# A nanobody against Exobasidiomycetes prefoldin

The target was prefoldin from Exobasidiomycetes, possibly a single domain of it.

Target sequence: MPPVPDEALHKIIQQIQTQLVNSSRQLSMVKAQLQGHEQGKRRLELTRQQLDQETKQGGADVRLWQGVGKMFVLEDESTVQAKLNTKLKELETEIANLTKKQKFLEKQTSEAQGHMRDIFSGLEQQQKQQAA

Starting nanobody, numbered sequentially along the chain: EVQLVESGGGLVQPGGSLTLSCAASGSNLIIYEMAWYRQAPGKKRELVAGIKFFGSTNYMDSVKGRFTISRDNAKNSVYLQMNSLRAEDTAVYYCAATSLQRSGRFKENWGQGTLVTVSS

Predicted starting complex, target first:
């Protein structure tokens, strides 16, 4: 086992531990963002379903006034549908990007944990030899 | 400096179940290898279950299939699910965290323990 200078070993340990903490925090944030976007997507899908049901029942924009609170602009069904579909596409893109980031952070965390495990194992063996 | 607080111990009948929790503060558990130990009266403290960096687990033989260790990094917590409890599982259960300090030395941190009593 070639000895690593104490200063270099301390720096490596600090670097890996900092990376683990940072990637763990980023991963938690990404998971929360994904949950939020999935909820937002589900809400918009239900809004689209409600709009379709109200249009079939009355064919009027009266329910749009109530469903969006006090709307100041009357919009026809096709304009509202287009806005909903655009927002849904934006959410799907953001979900896909966050899913890729989640996978990247999981790999980064796993690799750093592997390095830390190797350091643990090497130092445990060294510590046992010194205690003997 | 990590501080560990166990909870979830109590009195349970044989065949029953308990979930022990170990909440950590002061440091992120991602940099620790975690374990549960137990100590019955008049006996030496023994390793019950461990969970390593990659999530690999190990168990003492007498609890395999009955106990499950897990970690939740988002809640900074470790758990021990204990099923099919037996009288010989009666002990004080301790959560332990092993870290590698910047000095290159290992440090173990222990909780206060939580008592599990399995009695009819």
């Amino acid at each position: 086992m070639p000895p690593v200078p104490d200063e270099a070993l301390h720096k490596i340990i600090q670097q890996i531990q900092t990376q683990l903490v940072n990637s763990s925090r980023q991963l938690s944030m990404v998971k929360a963002q994904l949950q939020g976007h999935e909820q937002g997507k589900r809400r918009l899908e239900l809004t689209r379903q409600q709009l379709d049901q109200e249009t079939k029942q009355g064919g009027a924009d009266v329910r749009l006034w109530q469903g969006v609170g006090k709307m100041f602009v009357l919009e026809d069904e096709s304009t509202v549908q287009a806005k909903l579909n655009t927002k849904l596409k934006e959410l799907e893109t953001e979900i896909a990007n966050l899913t890729k980031k989640q996978k990247f952070l999981e790999k980064q965390t796993s690799e750093a944990q592997g390095h830390m495990r190797d350091i643990f194992s090497g130092l445990e063996q060294q510590q046992k030899q010194q205690a003997a | 400096e990590v501080q560990l607080v166990e909870s979830g111990g109590g009195l349970v009948q044989p065949g029953g179940s308990l979930t022990l929790s170990c909440a950590a503060s002061g440091s992120n558990l991602i940099i620790y290898e975690m374990a549960w130990y137990r100590q019955a009266p008049g006996k030496k403290r023994e390793l019950v279950a461990g969970i390593k960096f990659f999530g690999s687990t190990n168990y003492m033989d007498s609890v395999k299939g009955r106990f499950t260790i897990s970690r939740d990094n988002a809640k900074n917590s470790v758990y021990l699910q204990m099923n099919s409890l037996r009288a010989e599982d009666t002990a004080v259960y301790y959560c332990a965290a092993t870290s590698l300090q910047r000095s290159g030395r290992f440090k173990e941190n222990w909780g206060q323990g939580t008592l599990v009593t399995v009695s009819s």

The structures and binding effects described here, however plausible, were computed rather than measured.

## 1. p.Phe106His

Phe106, in the binder's CDR3 loop, rested against target Phe120, Leu123, Glu124 and Gln127. Introduced into the starting design, p.Phe106His was a large setback for predicted binding. The variant could not be placed reliably on the target. Histidine keeps a flat ring but is much more polar, which probably suited the hydrophobic patch at target Phe120 and Leu123 poorly. The starting design remained the running best.

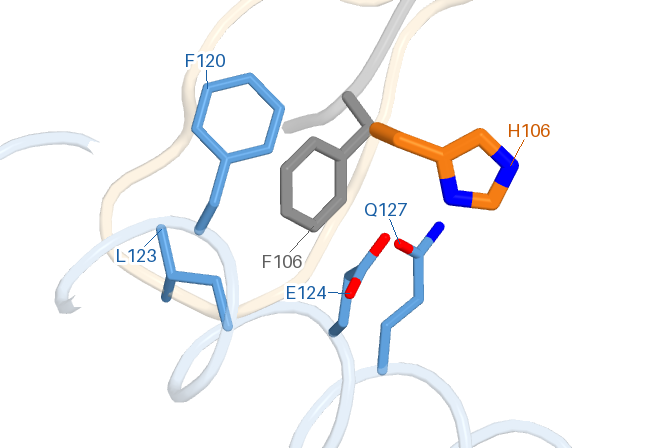
The p.Phe106His variant laid onto the earlier pose, with the old side chain in gray, the new one in orange, and target Phe120, Leu123, Glu124 and Gln127 in blue. Only one of the repeated predictions is pictured each time, with dashes for its possible hydrogen bonds; a bond that most other predictions lack is treated as absent in the text.

## 2. p.Ile30Gly and p.Ser103Gly

Binder Ile30, in CDR1, touched target Leu20, Val21 and Ser24, while the backbone of Ser103, in CDR3, hydrogen-bonded to target His10. With glycine at both positions, predicted affinity was far lower than that of the running best. No dependable binding pose emerged, and the pair was dropped. Lost packing and looser loops could both have contributed, but neither replacement could be blamed individually.

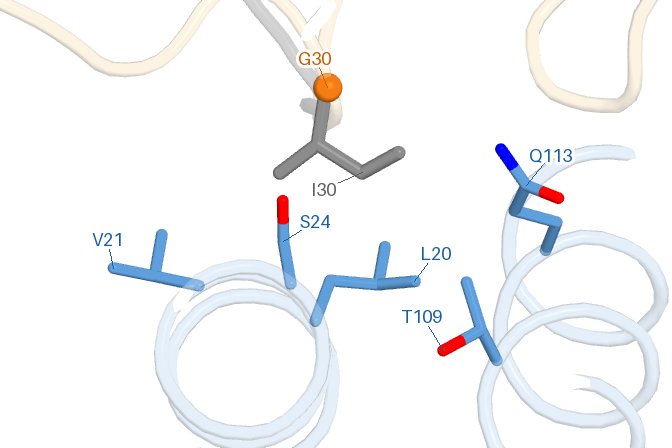
The p.Ile30Gly replacement laid onto the earlier pose, near target Leu20, Val21 and Ser24.

## 3. p.Gly104Tyr

Gly104, in CDR3, only grazed target His10, Ile13 and Leu123. Given p.Gly104Tyr, binding was expected to diminish, so glycine stayed. The variant's placement was uncertain. There may have been too little room for a ring, or the loop may have needed a backbone conformation that glycine adopts most easily.

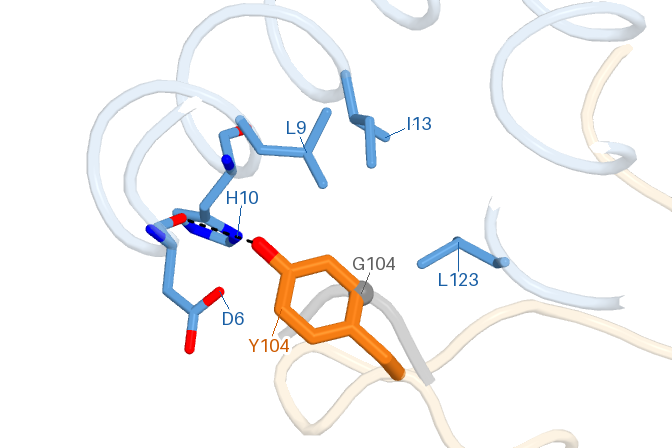
The p.Gly104Tyr replacement beside target His10, Ile13 and Leu123.

## 4. p.Asn28Asp

Asn28, in CDR1, lay against target Val21. In this binder, p.Asn28Asp was an improvement for predicted binding, and the variant became the running best. Asp28 kept that contact and added a salt bridge to target Arg25. Aspartate has nearly the shape of asparagine, so the likely benefit was a complementary charge gained without disturbing the packing.

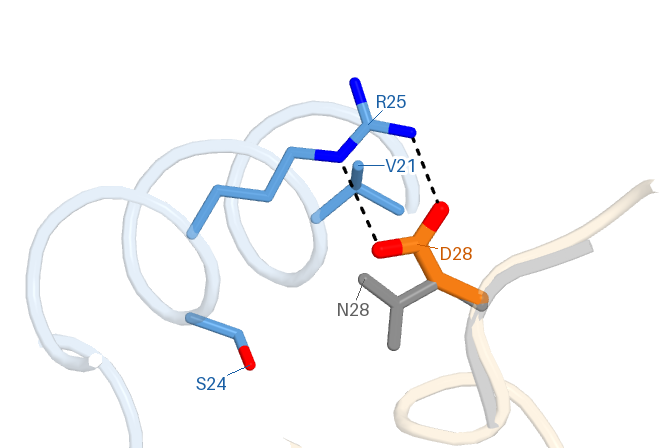
The p.Asn28Asp replacement with target Val21, Ser24 and Arg25.

## 5. p.Gln101Trp

Gln101, in CDR3, made only marginal contact with target Ile13. Variant p.Gln101Trp had a much lower computed affinity than the running best and was discarded. No trustworthy complex was available to explain the loss. The bulky indole may have displaced the neighboring binder residues Leu100 and Arg102, both of which engaged the target.

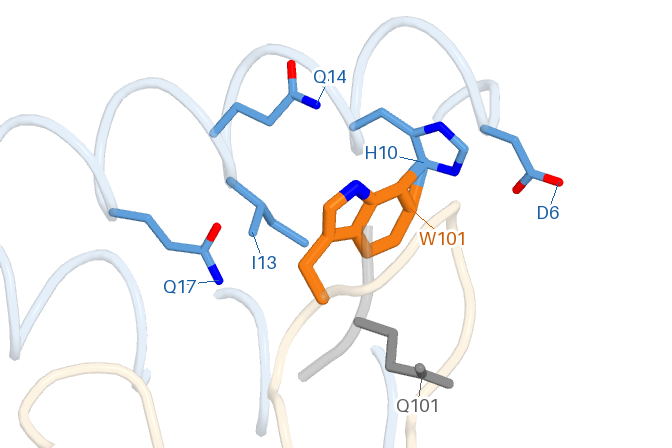
The p.Gln101Trp replacement near target His10, Ile13, Gln14 and Gln17.

## 6. p.Glu33Phe

Glu33, in CDR1, leaned on target Phe120. With p.Glu33Phe, the expectation was greatly diminished binding, and glutamate was retained. The modelling settled on no convincing arrangement. Although two aromatic rings can pack well together, a rigid ring here may have crowded the other binder residues already gathered around target Phe120.

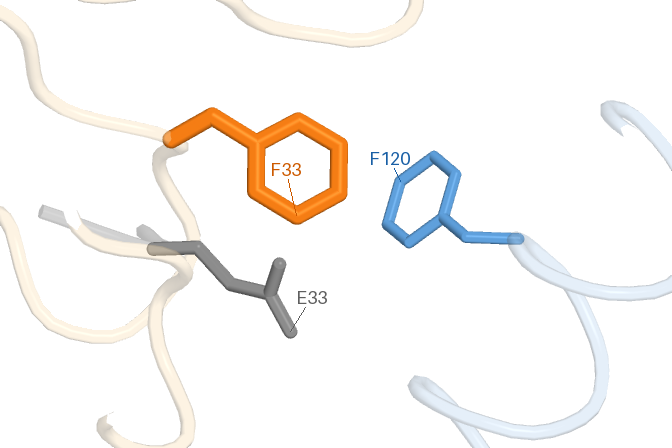
The p.Glu33Phe replacement and target Phe120.

## 7. p.Ile30Leu

Binder Ile30 sat on target Leu20, Val21 and Ser24. Introducing p.Ile30Leu was a severe setback for modelled binding, and isoleucine stayed. The variant lacked a well-defined pose. These isomers are similarly hydrophobic, but isoleucine branches closer to the backbone, so the result suggested that side-chain shape mattered here.

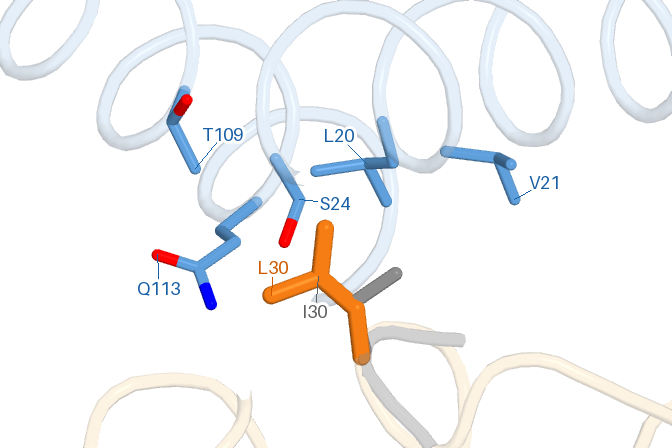
The p.Ile30Leu variant superimposed on the earlier pose, beside target Leu20, Val21 and Ser24.

## 8. p.Phe106Leu

The ring of binder Phe106 spanned target Phe120, Leu123, Glu124 and Gln127. For variant p.Phe106Leu, predicted affinity was lower than for the running best, which stood unchanged. Leu106 packed against target Phe120 alone, and binder Arg102 lost its contact with target Gln14. In this setting, the smaller side chain apparently covered too little of the helical surface.

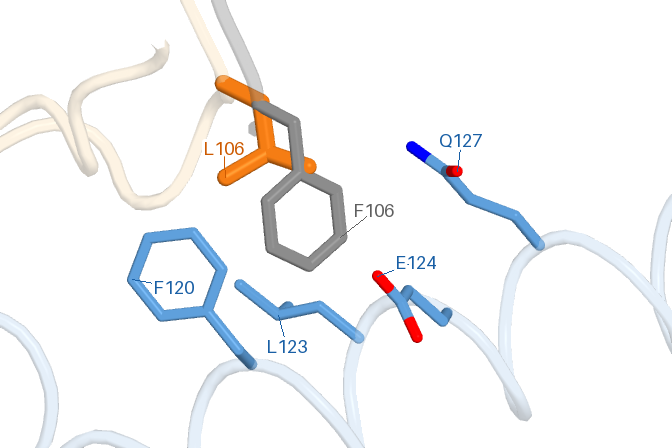
The p.Phe106Leu replacement with target Phe120, Leu123, Glu124 and Gln127.

## 9. p.Leu100Val

Leu100, in CDR3, contacted target Ile13, Met116, Phe120 and Leu123, and its backbone hydrogen-bonded to target Gln17. Given p.Leu100Val, binding was expected to improve, and Val100 joined Asp28 in the running best.

Valine retained target Ile13, Phe120 and Leu123 but gave up Met116 and the hydrogen bond. Binder Thr98 also lost contact with target Phe120, as did binder Arg102 with target Gln14. These losses did not explain the gain. Possibly the compact, β-branched residue let the loop sit with less strain.

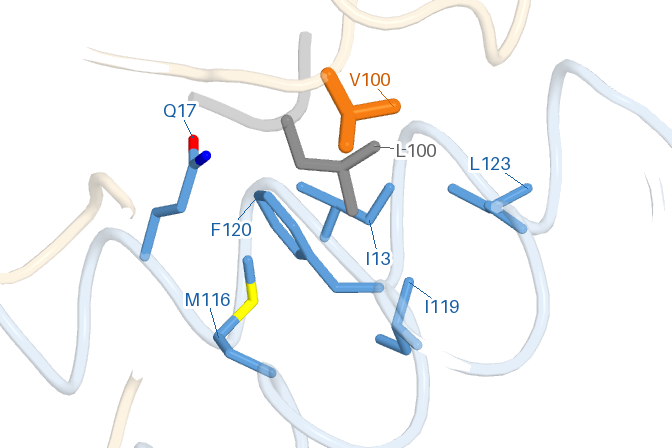
The p.Leu100Val replacement among target Ile13, Gln17, Met116, Phe120 and Leu123.

## 10. p.Phe54Asp and p.Phe106Leu

Phe54, in CDR2, lay along target Ser110, Gly114 and Arg117, while binder Phe106 still covered target Phe120, Leu123, Glu124 and Gln127. Introduced together, p.Phe54Asp and p.Phe106Leu were an improvement for predicted binding, and both were carried forward.

Asp54 scarcely reached target Arg117, which now formed a salt bridge with binder Glu33 and also packed against binder Lys52, despite their like charges. Leu106 kept all of phenylalanine's partners and added a backbone hydrogen bond to target Gln127. Removing the ring at position 54 may have let the interface settle differently. However, Val100 had also arrived since leucine was tried in variant 8, so the gain could not be assigned to either replacement.

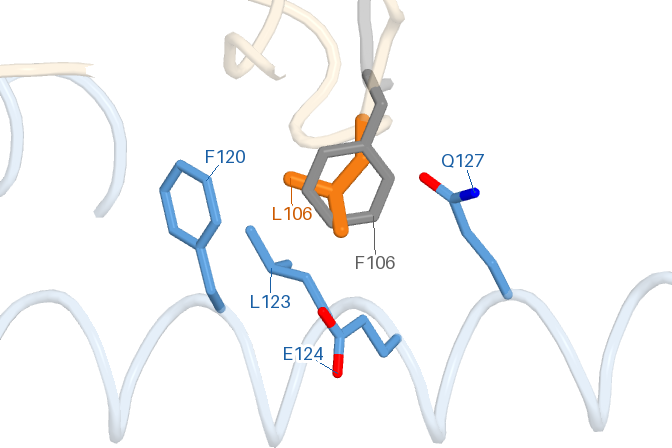
The p.Phe106Leu replacement in the double variant, with target Phe120, Leu123, Glu124 and Gln127.

## 11. p.Ile30Glu and p.Arg105Thr

Binder Ile30 packed against target Leu20, Val21 and Ser24, whereas Arg105, in CDR3, merely brushed target Gln127 and Gln130. The variant combining p.Ile30Glu and p.Arg105Thr had lower modelled affinity than the running best and was set aside. Glu30 still touched target Leu20 and hydrogen-bonded to Ser24 but lost Val21. Thr105 stayed at the fringe of target Gln127. A charge on a largely hydrophobic patch was a plausible cost, although the two effects were not separated.

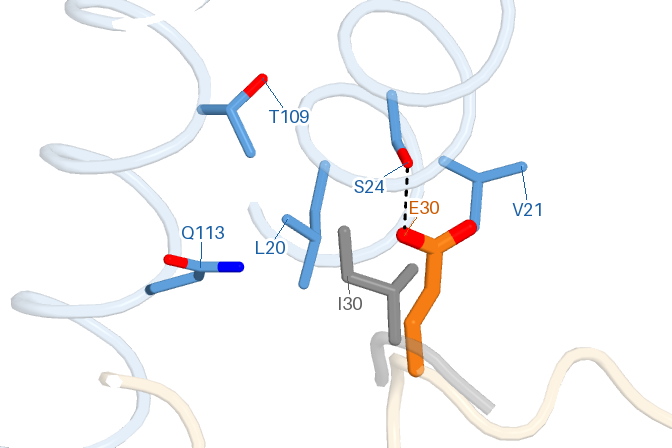
The p.Ile30Glu replacement beside target Leu20, Val21 and Ser24.

## 12. p.Leu106Thr

Binder Leu106 touched target Phe120, Leu123, Glu124 and Gln127, with a backbone hydrogen bond to the last. Given p.Leu106Thr, binding was expected to fall sharply, and leucine was kept. Thr106 made only a hydrogen bond to target Gln127. A short polar side chain seemed unable to make up for the lost hydrophobic packing.

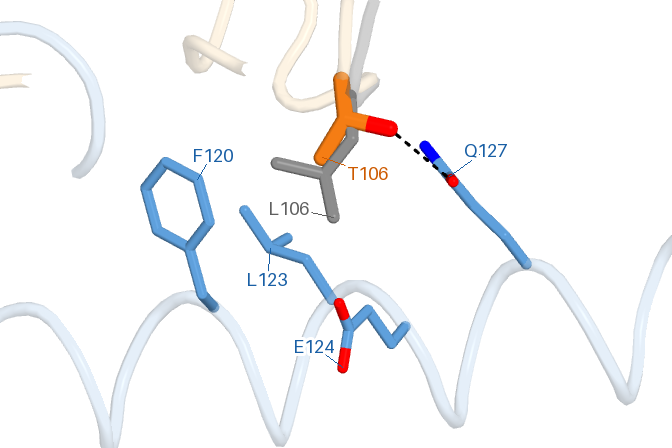
The p.Leu106Thr replacement facing target Phe120, Leu123, Glu124 and Gln127.

## 13. p.Asp28Arg

Binder Asp28 contacted target Val21 and formed a salt bridge with target Arg25. Placed in this binder, p.Asp28Arg was a major setback for computed binding and was not adopted. No reliable pose was found. Reversing the charge presumably turned attraction into repulsion, with added bulk as a possible further cost. This fitted the predicted order at this position: aspartate, then asparagine, then arginine.

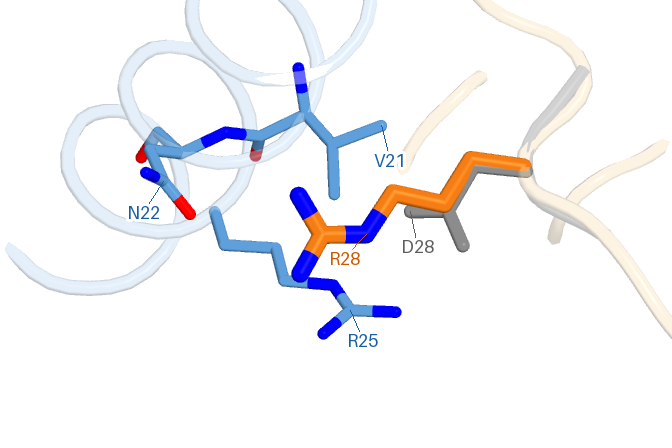
The p.Asp28Arg variant laid onto the earlier pose, near target Val21, Asn22 and Arg25.

## 14. p.Arg105Gln

Binder Arg105 had only glancing contact with target Gln127 and Gln130. Variant p.Arg105Gln was similar in predicted affinity to the running best, which kept its arginine. Gln105 just reached target Gln127, and the charge at this peripheral position appeared to matter little. That hinted that p.Ile30Glu had been the costlier part of variant 11, although threonine was never tested alone at position 105.

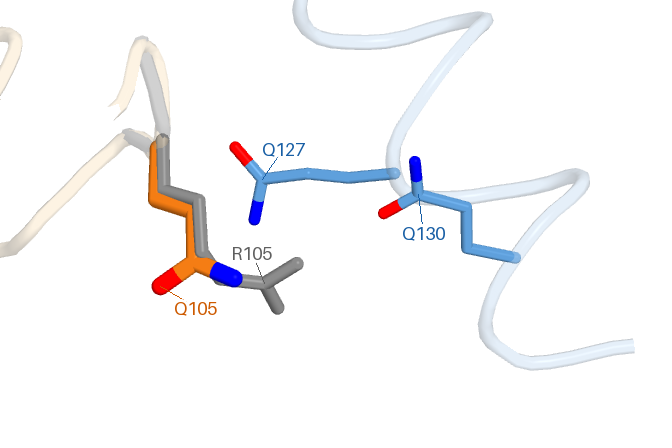
The p.Arg105Gln replacement with target Gln127 and Gln130.

## 15. p.Asp54Gln

Binder Asp54 lay at the very edge of target Arg117. Given p.Asp54Gln, binding was expected to be essentially unaltered, and aspartate stayed. Gln54 hydrogen-bonded to the backbone of target Ser110, bonded through its own backbone to target Gln113, and packed against Gln113 and Gly114. Meanwhile, binder Leu106 lost its packing against target Gln127. Gains and losses may have cancelled, and exposed hydrogen bonds often add little because they replace bonds to water.

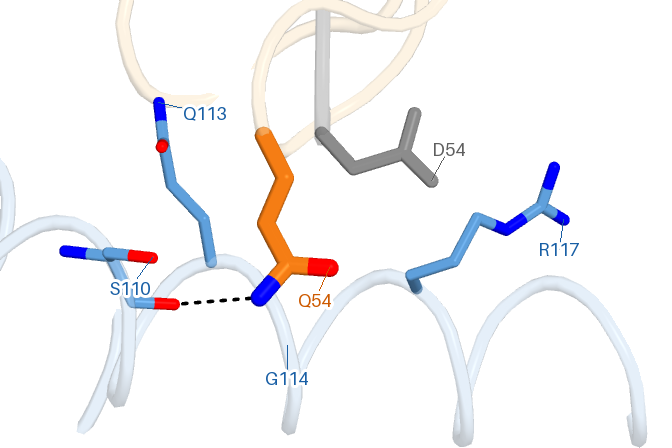
The p.Asp54Gln replacement alongside target Ser110, Gln113, Gly114 and Arg117.

## 16. p.Ile30Phe

Binder Ile30 still occupied the patch formed by target Leu20, Val21 and Ser24. Introduced here, p.Ile30Phe was a large setback for predicted binding, so isoleucine remained. Phe30 touched the same residues, but binder Asp28 lost its contact with target Val21. That loss alone hardly explained so large an effect. As with leucine, a poor match of shape seemed likely.

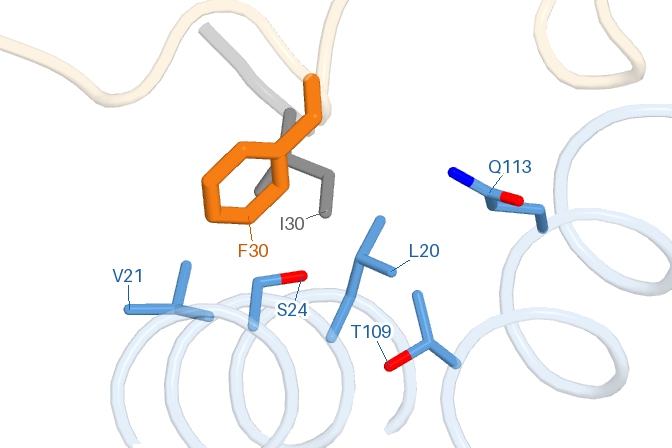
The p.Ile30Phe replacement against target Leu20, Val21 and Ser24.

## The overall best design

Variant 10 was the overall best, carrying p.Asn28Asp, p.Phe54Asp, p.Leu100Val and p.Phe106Leu. Its predicted binding was far better than that of the starting nanobody, and its interface was modelled with confidence.

Final sequence: EVQLVESGGGLVQPGGSLTLSCAASGSDLIIYEMAWYRQAPGKKRELVAGIKFDGSTNYMDSVKGRFTISRDNAKNSVYLQMNSLRAEDTAVYYCAATSVQRSGRLKENWGQGTLVTVSS

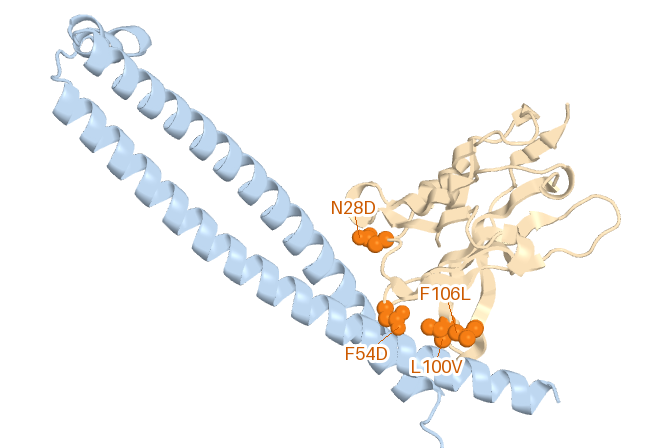
The whole final complex, with the target in pale blue, the binder in pale orange, and the side chains that differ from the start as orange spheres.

## What this target wants from a binder

The predictions favored hydrophobic side chains of well-matched shape on the target's helices. Binder positions 100 and 106 covered target Phe120 and Leu123. Valine was preferred to leucine at 100, while 106 took phenylalanine or, depending on the surrounding residues, leucine. At binder position 30, over target Leu20 and Val21, no variant matched isoleucine. Binder Phe53 also packed against target Met116, Arg117 and Phe120, and binder Arg102 hydrogen-bonded to target His10, but neither was varied.

Acidic residues were favored opposite the target's arginines: binder Asp28 at Arg25 and, on less direct evidence, binder Glu33 at Arg117. Binder position 54 accepted aspartate or glutamine, and position 105 arginine or glutamine.

The predictions argued against polar residues at binder position 106, arginine at 28, even a conservative replacement at 30, and the bulky aromatics tried at 33, 101 and 104. Overall, they favored complementary shape and charge over additional contacts, with each replacement judged in the company of the others.